The starting design is a nanobody set against a large polyvalent protein associated domain-containing protein from Oscillospiraceae.

Target sequence: MILTINEDAYRFKTLSEFKSSMSRGGDVEFKWKGTDYTLSSIWPNEKMKFSIGPCTRVEKDCTVYDTVDELLEYKVGGDRLRDIITQAEIIDRTL

Starting nanobody: QVQLVESGGGLVQAGGSLRLSCAASGAVRSLSVVTWFRQAPGKEREFVAAVYLRSGITTYLPSVKGRFTISRDNAKNTVYLQMSSLKPEDTAVYYCGGQKGGLKPIEENVDYWGQGTQVTVSS

Predicted complex (target, then binder):
């Protein structure tokens, strides 16, 4: 049996780690159930907000939230982000 | 590493238009935000406009909103600044900066700078 473990520096081990990363301007690309998602801290004005969706650099199809707590309720293929982000494959992120 | 190269600057009459380009090469997937700044002689560099590359969300300096449009062409890894209704006070060296993260688009957070392109608006 070959056990594959996501052990690189990109994995979020806890929800608290994820929240901290986003509050510092985090930028995340992750895969869940075969679909790639992007998640970004943004500054559309003087306040940080959070964008998430199956976005590409060519397409704009993202939802914007005012807070990380609201972001965590985003549905990723029917699953809440808060429930899956520590298990998702992280393709890239801000460390 | 990412390299940024500005182009499109020049001399233009007041009321005219220019389009600046910021071409990115190298590890371009690492970029999250591209921002235009400008610096007039004897003045501090100031923010002009930013685009968040993944979402397409844009922000503008209030004095240029409605006259300048920042946009992206992800297939060409290029960000544009379309400048219209130009005024002599827009005269400056325009710089593009790239950020790896979604921090506030201020010059202290820029990871990669272009060389700058001169824009001169005559009356």
């Amino acid at each position: 049996m070959i056990l594959t473990i996501n052990e690189d520096a990109y994995r979020f081990k806890t929800l608290s780690e994820f929240k901290s990363s986003m509050s510092r301007g985090g930028d995340v690309e992750f895969k869940w159930k075969g679909t790639d998602y992007t998640l970004s801290s943004i500054w559309p004005n003087e306040k940080m907000k959070f964008s998430i969706g199956p976005c590409t650099r060519v397409e704009k199809d993202c939802t914007v939230y005012d807070t990380v707590d609201e972001l965590l309720e985003y549905k990723v293929g029917g699953d809440r982000l808060r429930d899956i982000i520590t298990q998702a494959e992280i393709i890239d992120r801000t460390l | 590493q990412v390299q940024l190269v500005e182009s499109g600057g020049g001399l233009v009459q007041a009321g005219g238009s220019l389009r600046l380009s910021c071409a990115a090469s190298g590890a371009v997937r690492s970029l999250s935000v591209v921002t235009w700044f400008r610096q007039a002689p004897g003045k501090e560099r100031e923010f002009v406009a930013a685009v968040y590359l993944r979402s397409g969300i844009t922000t503008y300096l209030p004095s240029v909103k409605g006259r300048f449009t920042i946009s992206r062409d992800n297939a060409k890894n290029t960000v544009y600044l379309q400048m219209s209704s130009l005024k002599p006070e827009d005269t400056a060296v325009y710089y593009c900066g790239g950020q790896k993260g979604g921090l506030k688009p201020i010059e202290e957070n820029v990871d990669y700078w272009g060389q700058g392109t001169q824009v001169t608006v005559s009356s």

Residues are numbered sequentially along each chain, not by an antibody scheme. Every structure here, and every gain, loss or tie, is a computed estimate rather than a measurement.

In CDR1, R29 forms a salt bridge with target E29, and S32 hydrogen-bonds to target D27. In CDR2, Y52 and I57 rest against target I42, with Y52 also hydrogen-bonding to the backbone of target W43. The binder's R54 pairs with target D27 and lies against target T38, while its T59 meets target P44. Framework N74 touches target R57. In CDR3, G102 hydrogen-bonds through its backbone to target G25 and W43, K104 and P105 lie against that tryptophan, and K104 forms a salt bridge with target E46.

Does the variant with S55T and G102N gain or lose predicted affinity compared with the starting design? It loses a great deal, and the start remains the running best. Before, S55 in CDR2 only grazes the target, while G102 holds its backbone against target G25. Afterwards, no pose can be placed with confidence. Asparagine may crowd the close approach that glycine allows, but the two substitutions cannot be judged separately.

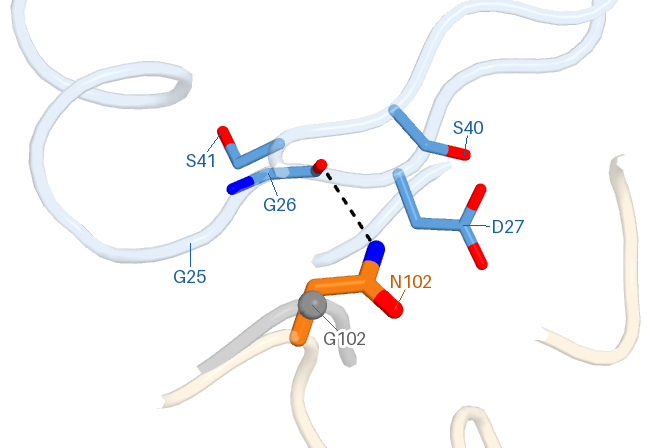
G102N near target G25, D27, S40 and S41, with the old side chain gray, the new one orange and target residues blue. The close-ups each come from a single predicted structure, whose polar contacts are dashed; the text follows the consensus of the predictions, so the two can differ.

Is the variant with R29K and G101L predicted to be a poorer binder than the running best? No, a better one, and both substitutions are carried forward. In CDR3, leucine settles against target G25, which the glycine hardly reached. Position 29 gives up its salt bridge with target E29, and G102 its hydrogen bond to target W43. The added nonpolar contact may outweigh those losses, though neither substitution is tested alone.

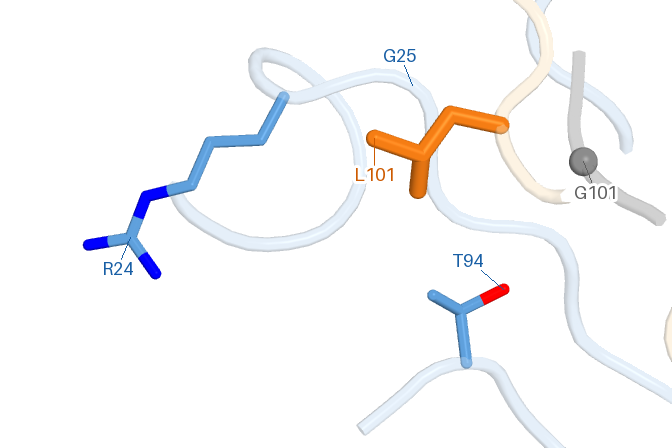
G101L beside target R24, G25 and T94.

Is predicted binding worse or better with L53P? Better, and the proline is kept. Neither residue makes lasting contact with the target from this CDR2 position. Elsewhere, G102 regains its hydrogen bond to target W43, while Y52 stops packing against that tryptophan. Proline restricts the backbone, so it may help indirectly by shaping the loop.

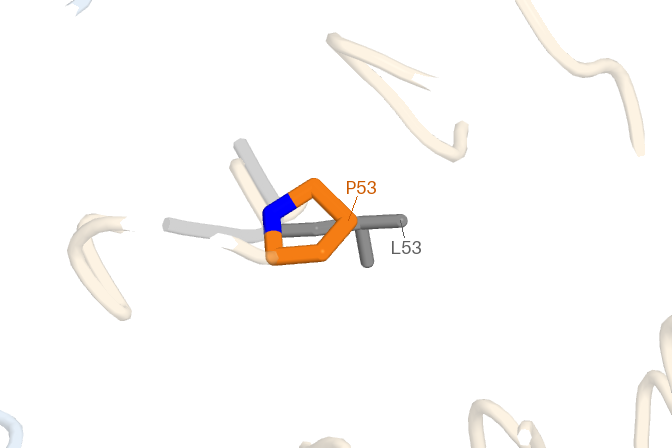
L53P, with no target residue near enough to be drawn.

Do Y52W and L103F together raise or lower predicted affinity? They lower it sharply, and both are dropped. Tryptophan lies against target I42 and W43, but its hydrogen bond goes to the backbone of target S41, where tyrosine's went to that of W43. In CDR3, phenylalanine presses on target R24, G25 and M48, which leucine only brushed. Meanwhile, R54 loses a salt bridge to target E29, and G102 its bond to target W43. The larger rings may be buying contact at the cost of polar pairings.

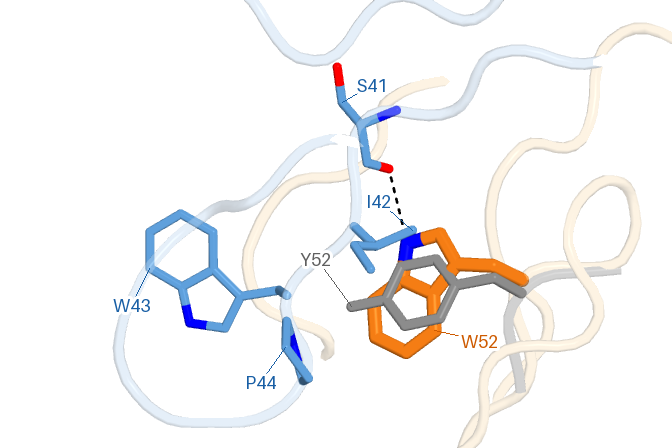
Y52W among target S41, I42, W43 and P44.

Is the variant with Y52H and S55V expected to be a poorer binder than the running best? Yes, far poorer, so it is set aside. Histidine keeps neither tyrosine's packing on target I42 nor its bond to the target W43 backbone, and valine loses even serine's glancing contacts. R54 also parts from target E29, and the binder's T59 from target P44. Much of CDR2's hold is gone, perhaps because histidine lacks tyrosine's reach, though valine may share the blame.

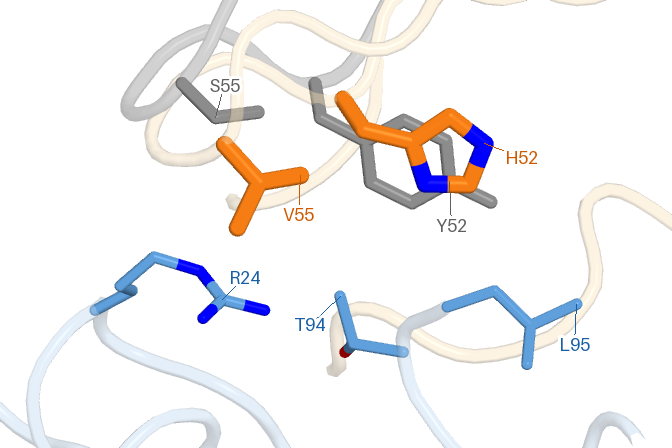
S55V and Y52H, with the old binder laid onto the new pose and target R24, T94 and L95 drawn.

Is modelled binding worse or better with Y52S and L101K? Much worse, and the running best stands. Serine makes none of tyrosine's contacts with target I42 and W43. Lysine lies against target D27, whereas leucine sat lightly by target R24, G25 and T94, but the whole binder has changed pose. Removing the aromatic ring plausibly removes an anchor, although the new charge could also drive the shift.

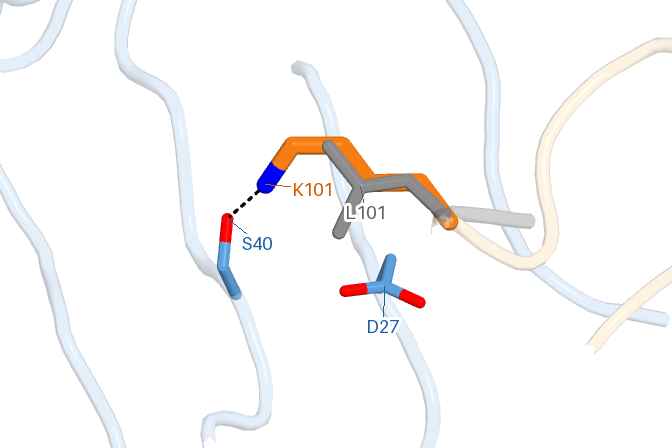
L101K near target D27 and S40, with the old binder laid onto the new pose.

Does the G56M variant gain or lose predicted affinity? It gains, and becomes the running best. Glycine at this CDR2 position only skims target E59, while methionine reaches target R57 and packs against it. Arginine has a hydrocarbon stem beneath its charged tip, and a flexible nonpolar side chain is probably a good partner for it.

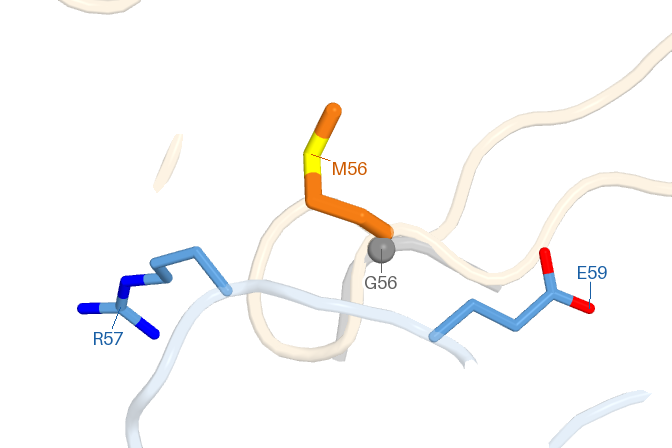
G56M beside target R57 and E59.

Is the K104R variant a poorer predicted binder than the running best? Yes, and lysine stays. Both residues lie along target W43 and form a salt bridge with target E46. The binder's R72 also ceases to sit near the like charge of target R57, which ought to help if anything. The contacts therefore do not explain this loss.

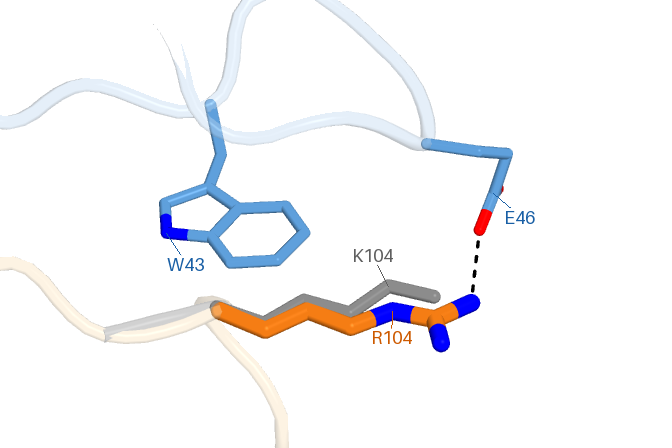
K104R with target W43 and E46.

Is binding expected to be worse or better with Y52H and R54T? Far worse, and neither is retained. In the running best, Y52 holds target I42 and W43, while R54 lies against target D27 and T38 and forms salt bridges with target D27 and D92. The variant has no reliable pose, so its contacts cannot be read. Every replacement of Y52 so far accompanies a large loss, which casts suspicion on the histidine without clearing the threonine.

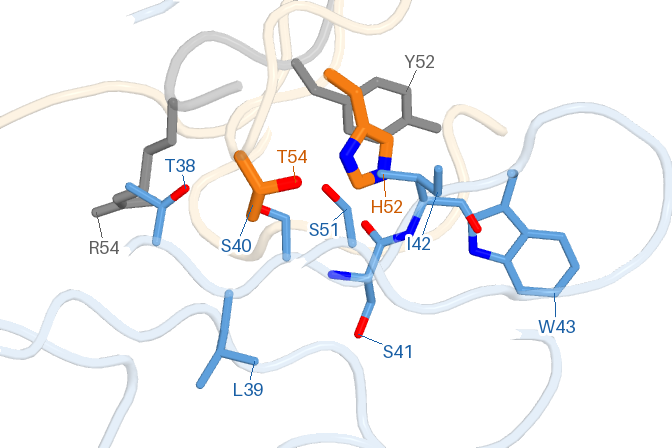
R54T and Y52H laid onto the earlier design's pose, near target T38, S40, I42 and W43.

Does the variant with S32G and G102S gain or lose computed affinity? It loses affinity and is discarded. Glycine at 32 gives up serine's hydrogen bond to target D27. Serine at 102 preserves the backbone bonds to target G25 and W43, packs against target G25 and S41, and makes its own bond to D27. The binder's I57 also picks up target C62. These additions bring no net benefit, so either the CDR1 bond or glycine's freedom at 102 may matter more.

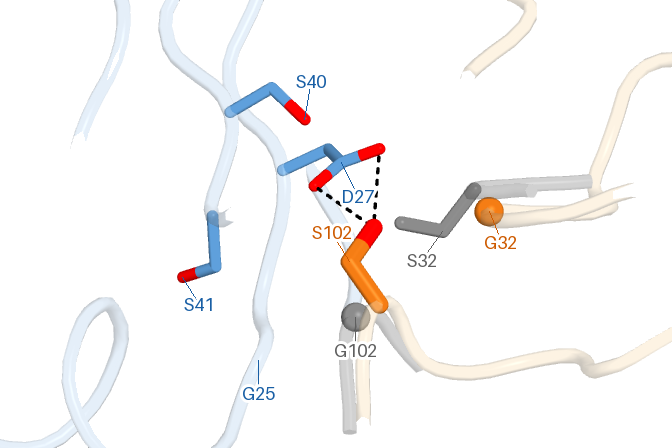
G102S and S32G near target G25, D27, S40 and S41.

Is the M56Q variant predicted to be a poorer binder than the running best? Yes, so methionine remains. Where methionine lies against target R57, glutamine makes only faint contact with target R57 and E59. The binder's R72 no longer sits near target R57, yet that does not rescue the variant. Glutamine is similar in length but polar, and glycine also fares worse than methionine, which suggests that nonpolar packing is what counts here.

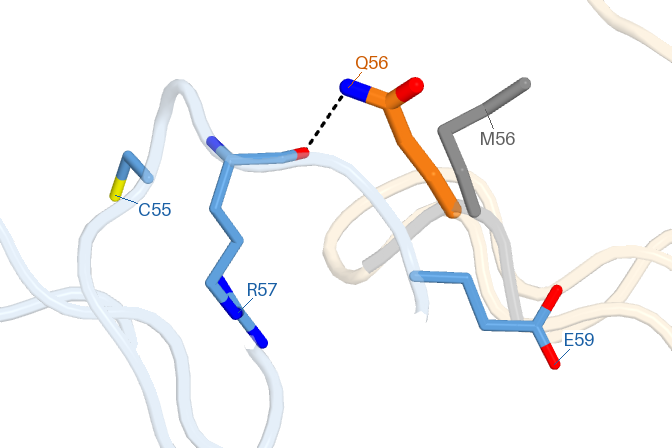
M56Q near target C55, R57 and E59.

Is predicted binding worse or better with S55N? Worse, and serine is retained. In the current running best, S55 makes a backbone-to-backbone hydrogen bond with target E59. Asparagine bonds to target S40 instead. The longer side chain may pull the loop out of its backbone pairing, and the new bond apparently does not repay that.

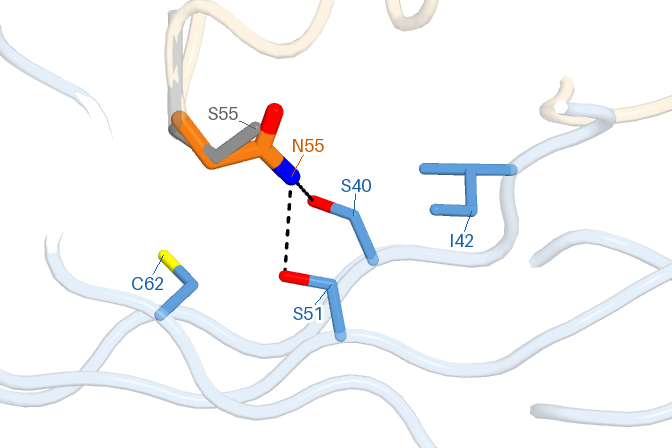
S55N among target S40, I42, S51 and C62.

Does S55N combined with L103R raise or lower predicted affinity? It lowers it, leaving the running best unchanged. Asparagine again trades the backbone bond with target E59 for a bond to target S40. Arginine at 103, like leucine, only brushes target R24, G25 and W43, and it loses the light touch on target M48. It finds no salt bridge, and since S55N loses on its own, the arginine need not be responsible.

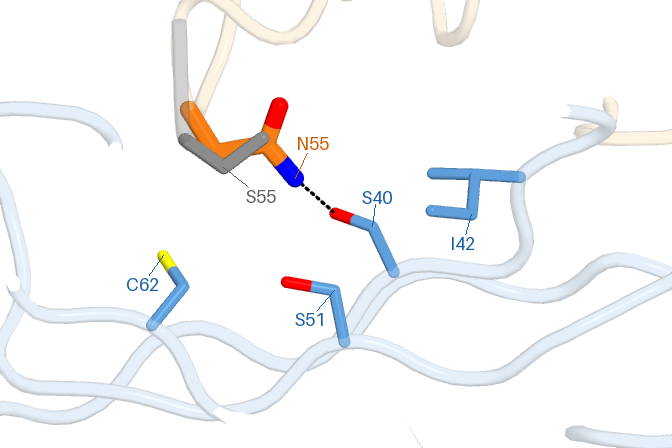
S55N in the double variant, with target S40, I42, S51 and C62.

Is the variant with I57M and T58I a poorer binder in the model? Yes, by a wide margin, and both are rejected. The binder's I57 spans target I42 and E59, whereas methionine keeps only I42. Next door in CDR2, isoleucine at 58 loses threonine's slight contact with target E59. A branched side chain at 57 may brace this patch better, but the shares of the two substitutions are unknown.

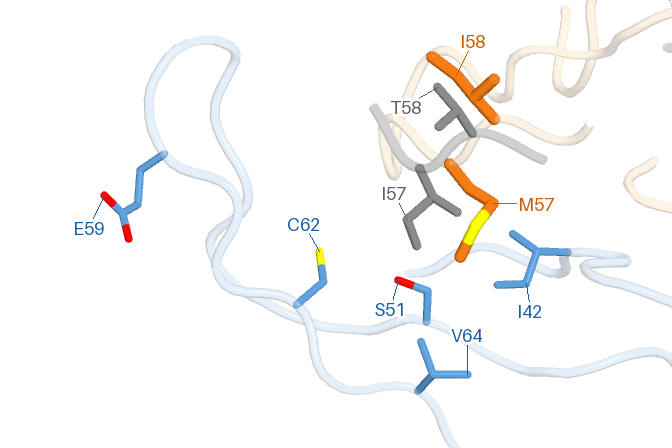
I57M and T58I near target I42, S51, E59, C62 and V64.

Is computed binding worse or better with K100I and K104L? Much worse, so both CDR3 lysines stay. K100 has only a marginal contact with target T94, and isoleucine has no stable contact at all. Leucine at 104 still lies against target W43 but cannot form the salt bridge with target E46. That missing charge pair is the likeliest cause, though this trial does not isolate it.

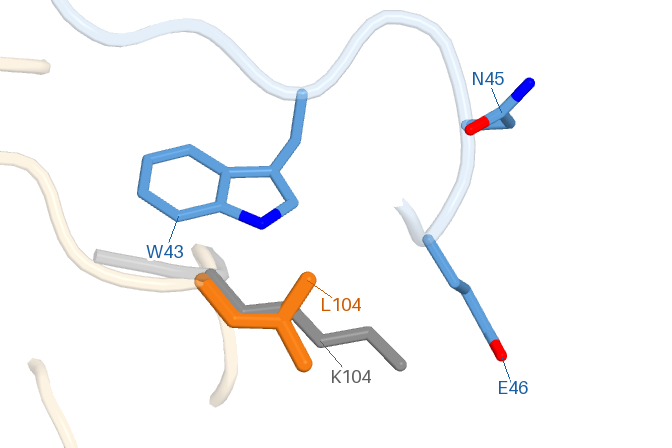
K104L beside target W43, N45 and E46.

Does L103F on its own gain or lose predicted affinity? It loses, and leucine is kept. Phenylalanine packs against target R24, but leucine's light contacts with target G25, W43 and M48 disappear. No variant with phenylalanine or arginine here improves on leucine, so this spot may have little use for a larger side chain.

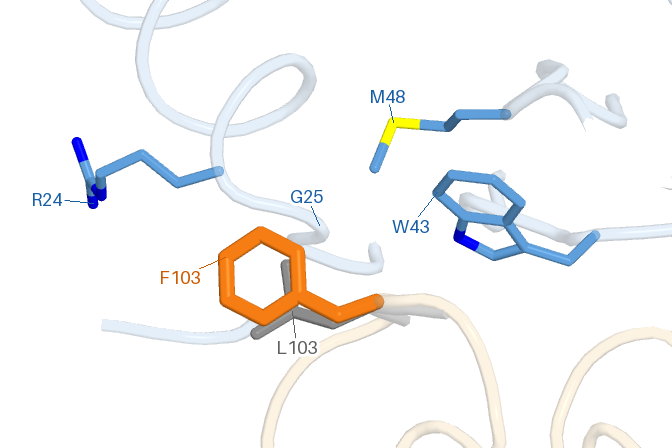
L103F among target R24, G25, W43 and M48.

Is the K104G variant expected to be a poorer binder than the running best? Yes, much poorer, and it is not carried forward. Without a side chain, position 104 loses the salt bridge with target E46 and scarcely meets target W43. Lysine seems to do two jobs, laying its hydrocarbon stem on the ring and offering its charge to the glutamate. The earlier loss with arginine suggests that the exact shape matters too.

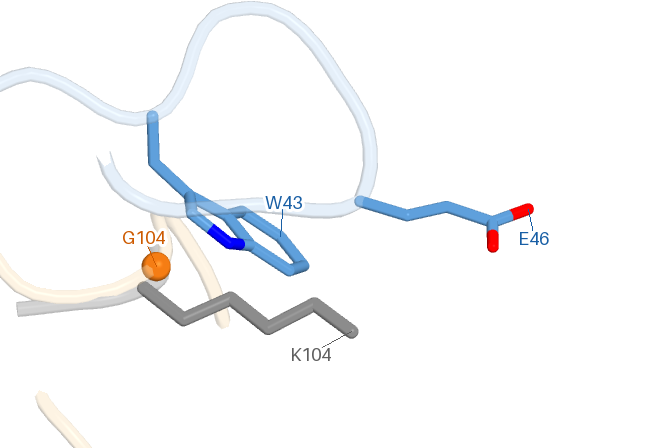
K104G with target W43 and E46.

Is predicted binding worse or better with R54L and P105L? Better, and both are adopted. Leucine at 54 surrenders the salt bridges with target D27 and D92, but keeps the packing on target D27 and T38 and extends it to target E29. Leucine at 105 rests on target W43, as proline did. The binder's T59 gains a hydrogen bond to the backbone of target P44, and its R72 is no longer close to target R57. Exposed salt bridges can be worth little in water, so packing may compensate, but neither substitution can take the credit alone.

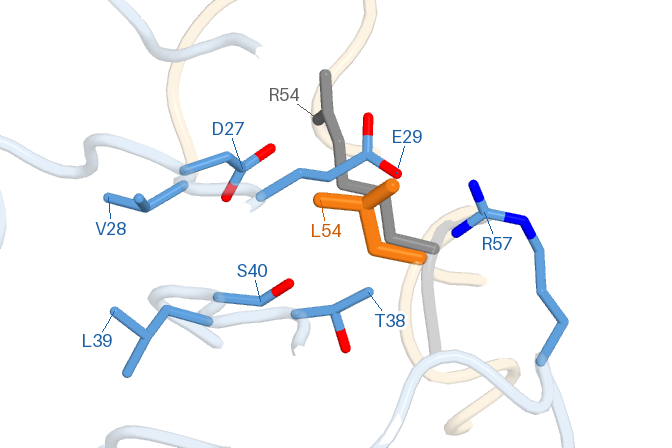
R54L near target D27, E29, T38, S40 and R57.

The best design overall carries R29K, L53P, R54L, G56M, G101L and P105L. It is predicted to bind far better than the start, and its interface is modelled with confidence.

Final nanobody: QVQLVESGGGLVQAGGSLRLSCAASGAVKSLSVVTWFRQAPGKEREFVAAVYPLSMITTYLPSVKGRFTISRDNAKNTVYLQMSSLKPEDTAVYYCGGQKLGLKLIEENVDYWGQGTQVTVSS

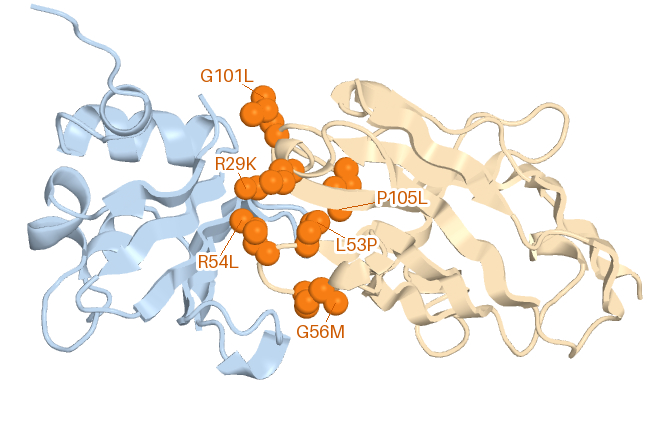
The whole final complex, with the target pale blue, the binder pale orange and side chains that differ from the start as orange spheres.

So what does this target want from a binder? The predictions favor a hold on the target's I42, W43, P44 and E46 from both CDR2 and CDR3. In CDR2, that means tyrosine at 52 to cover target I42 and bond to the W43 backbone, isoleucine at 57 to span target I42 and E59, and threonine at 59 against target P44. In CDR3, it means glycine at 102, bonding through its backbone to target G25 and W43, and lysine at 104, lying on W43 and pairing with E46.

Around this core, the predictions favor small polar residues: serine at 32 bonding to target D27, and serine at 55 with its backbone paired to target E59. They also favor proline at 53, away from the target, and a nonpolar methionine at 56 against target R57 and V58. Leucines suit 54, 101 and 105, meeting the target's D27, E29 and T38, its G25 and its W43 respectively, although each arrives with a second substitution.

The changes to avoid, as modelled, are replacing K104 even with arginine, putting glutamine at 56 or asparagine at 55, and enlarging 103 to phenylalanine. Replacing Y52 or G102 also looks costly, though that evidence comes only from paired substitutions. Charge matching alone is a poor guide, since predicted binding improves in trials that give up the salt bridges at 29 and 54, yet falls sharply in both trials that remove the one at 104.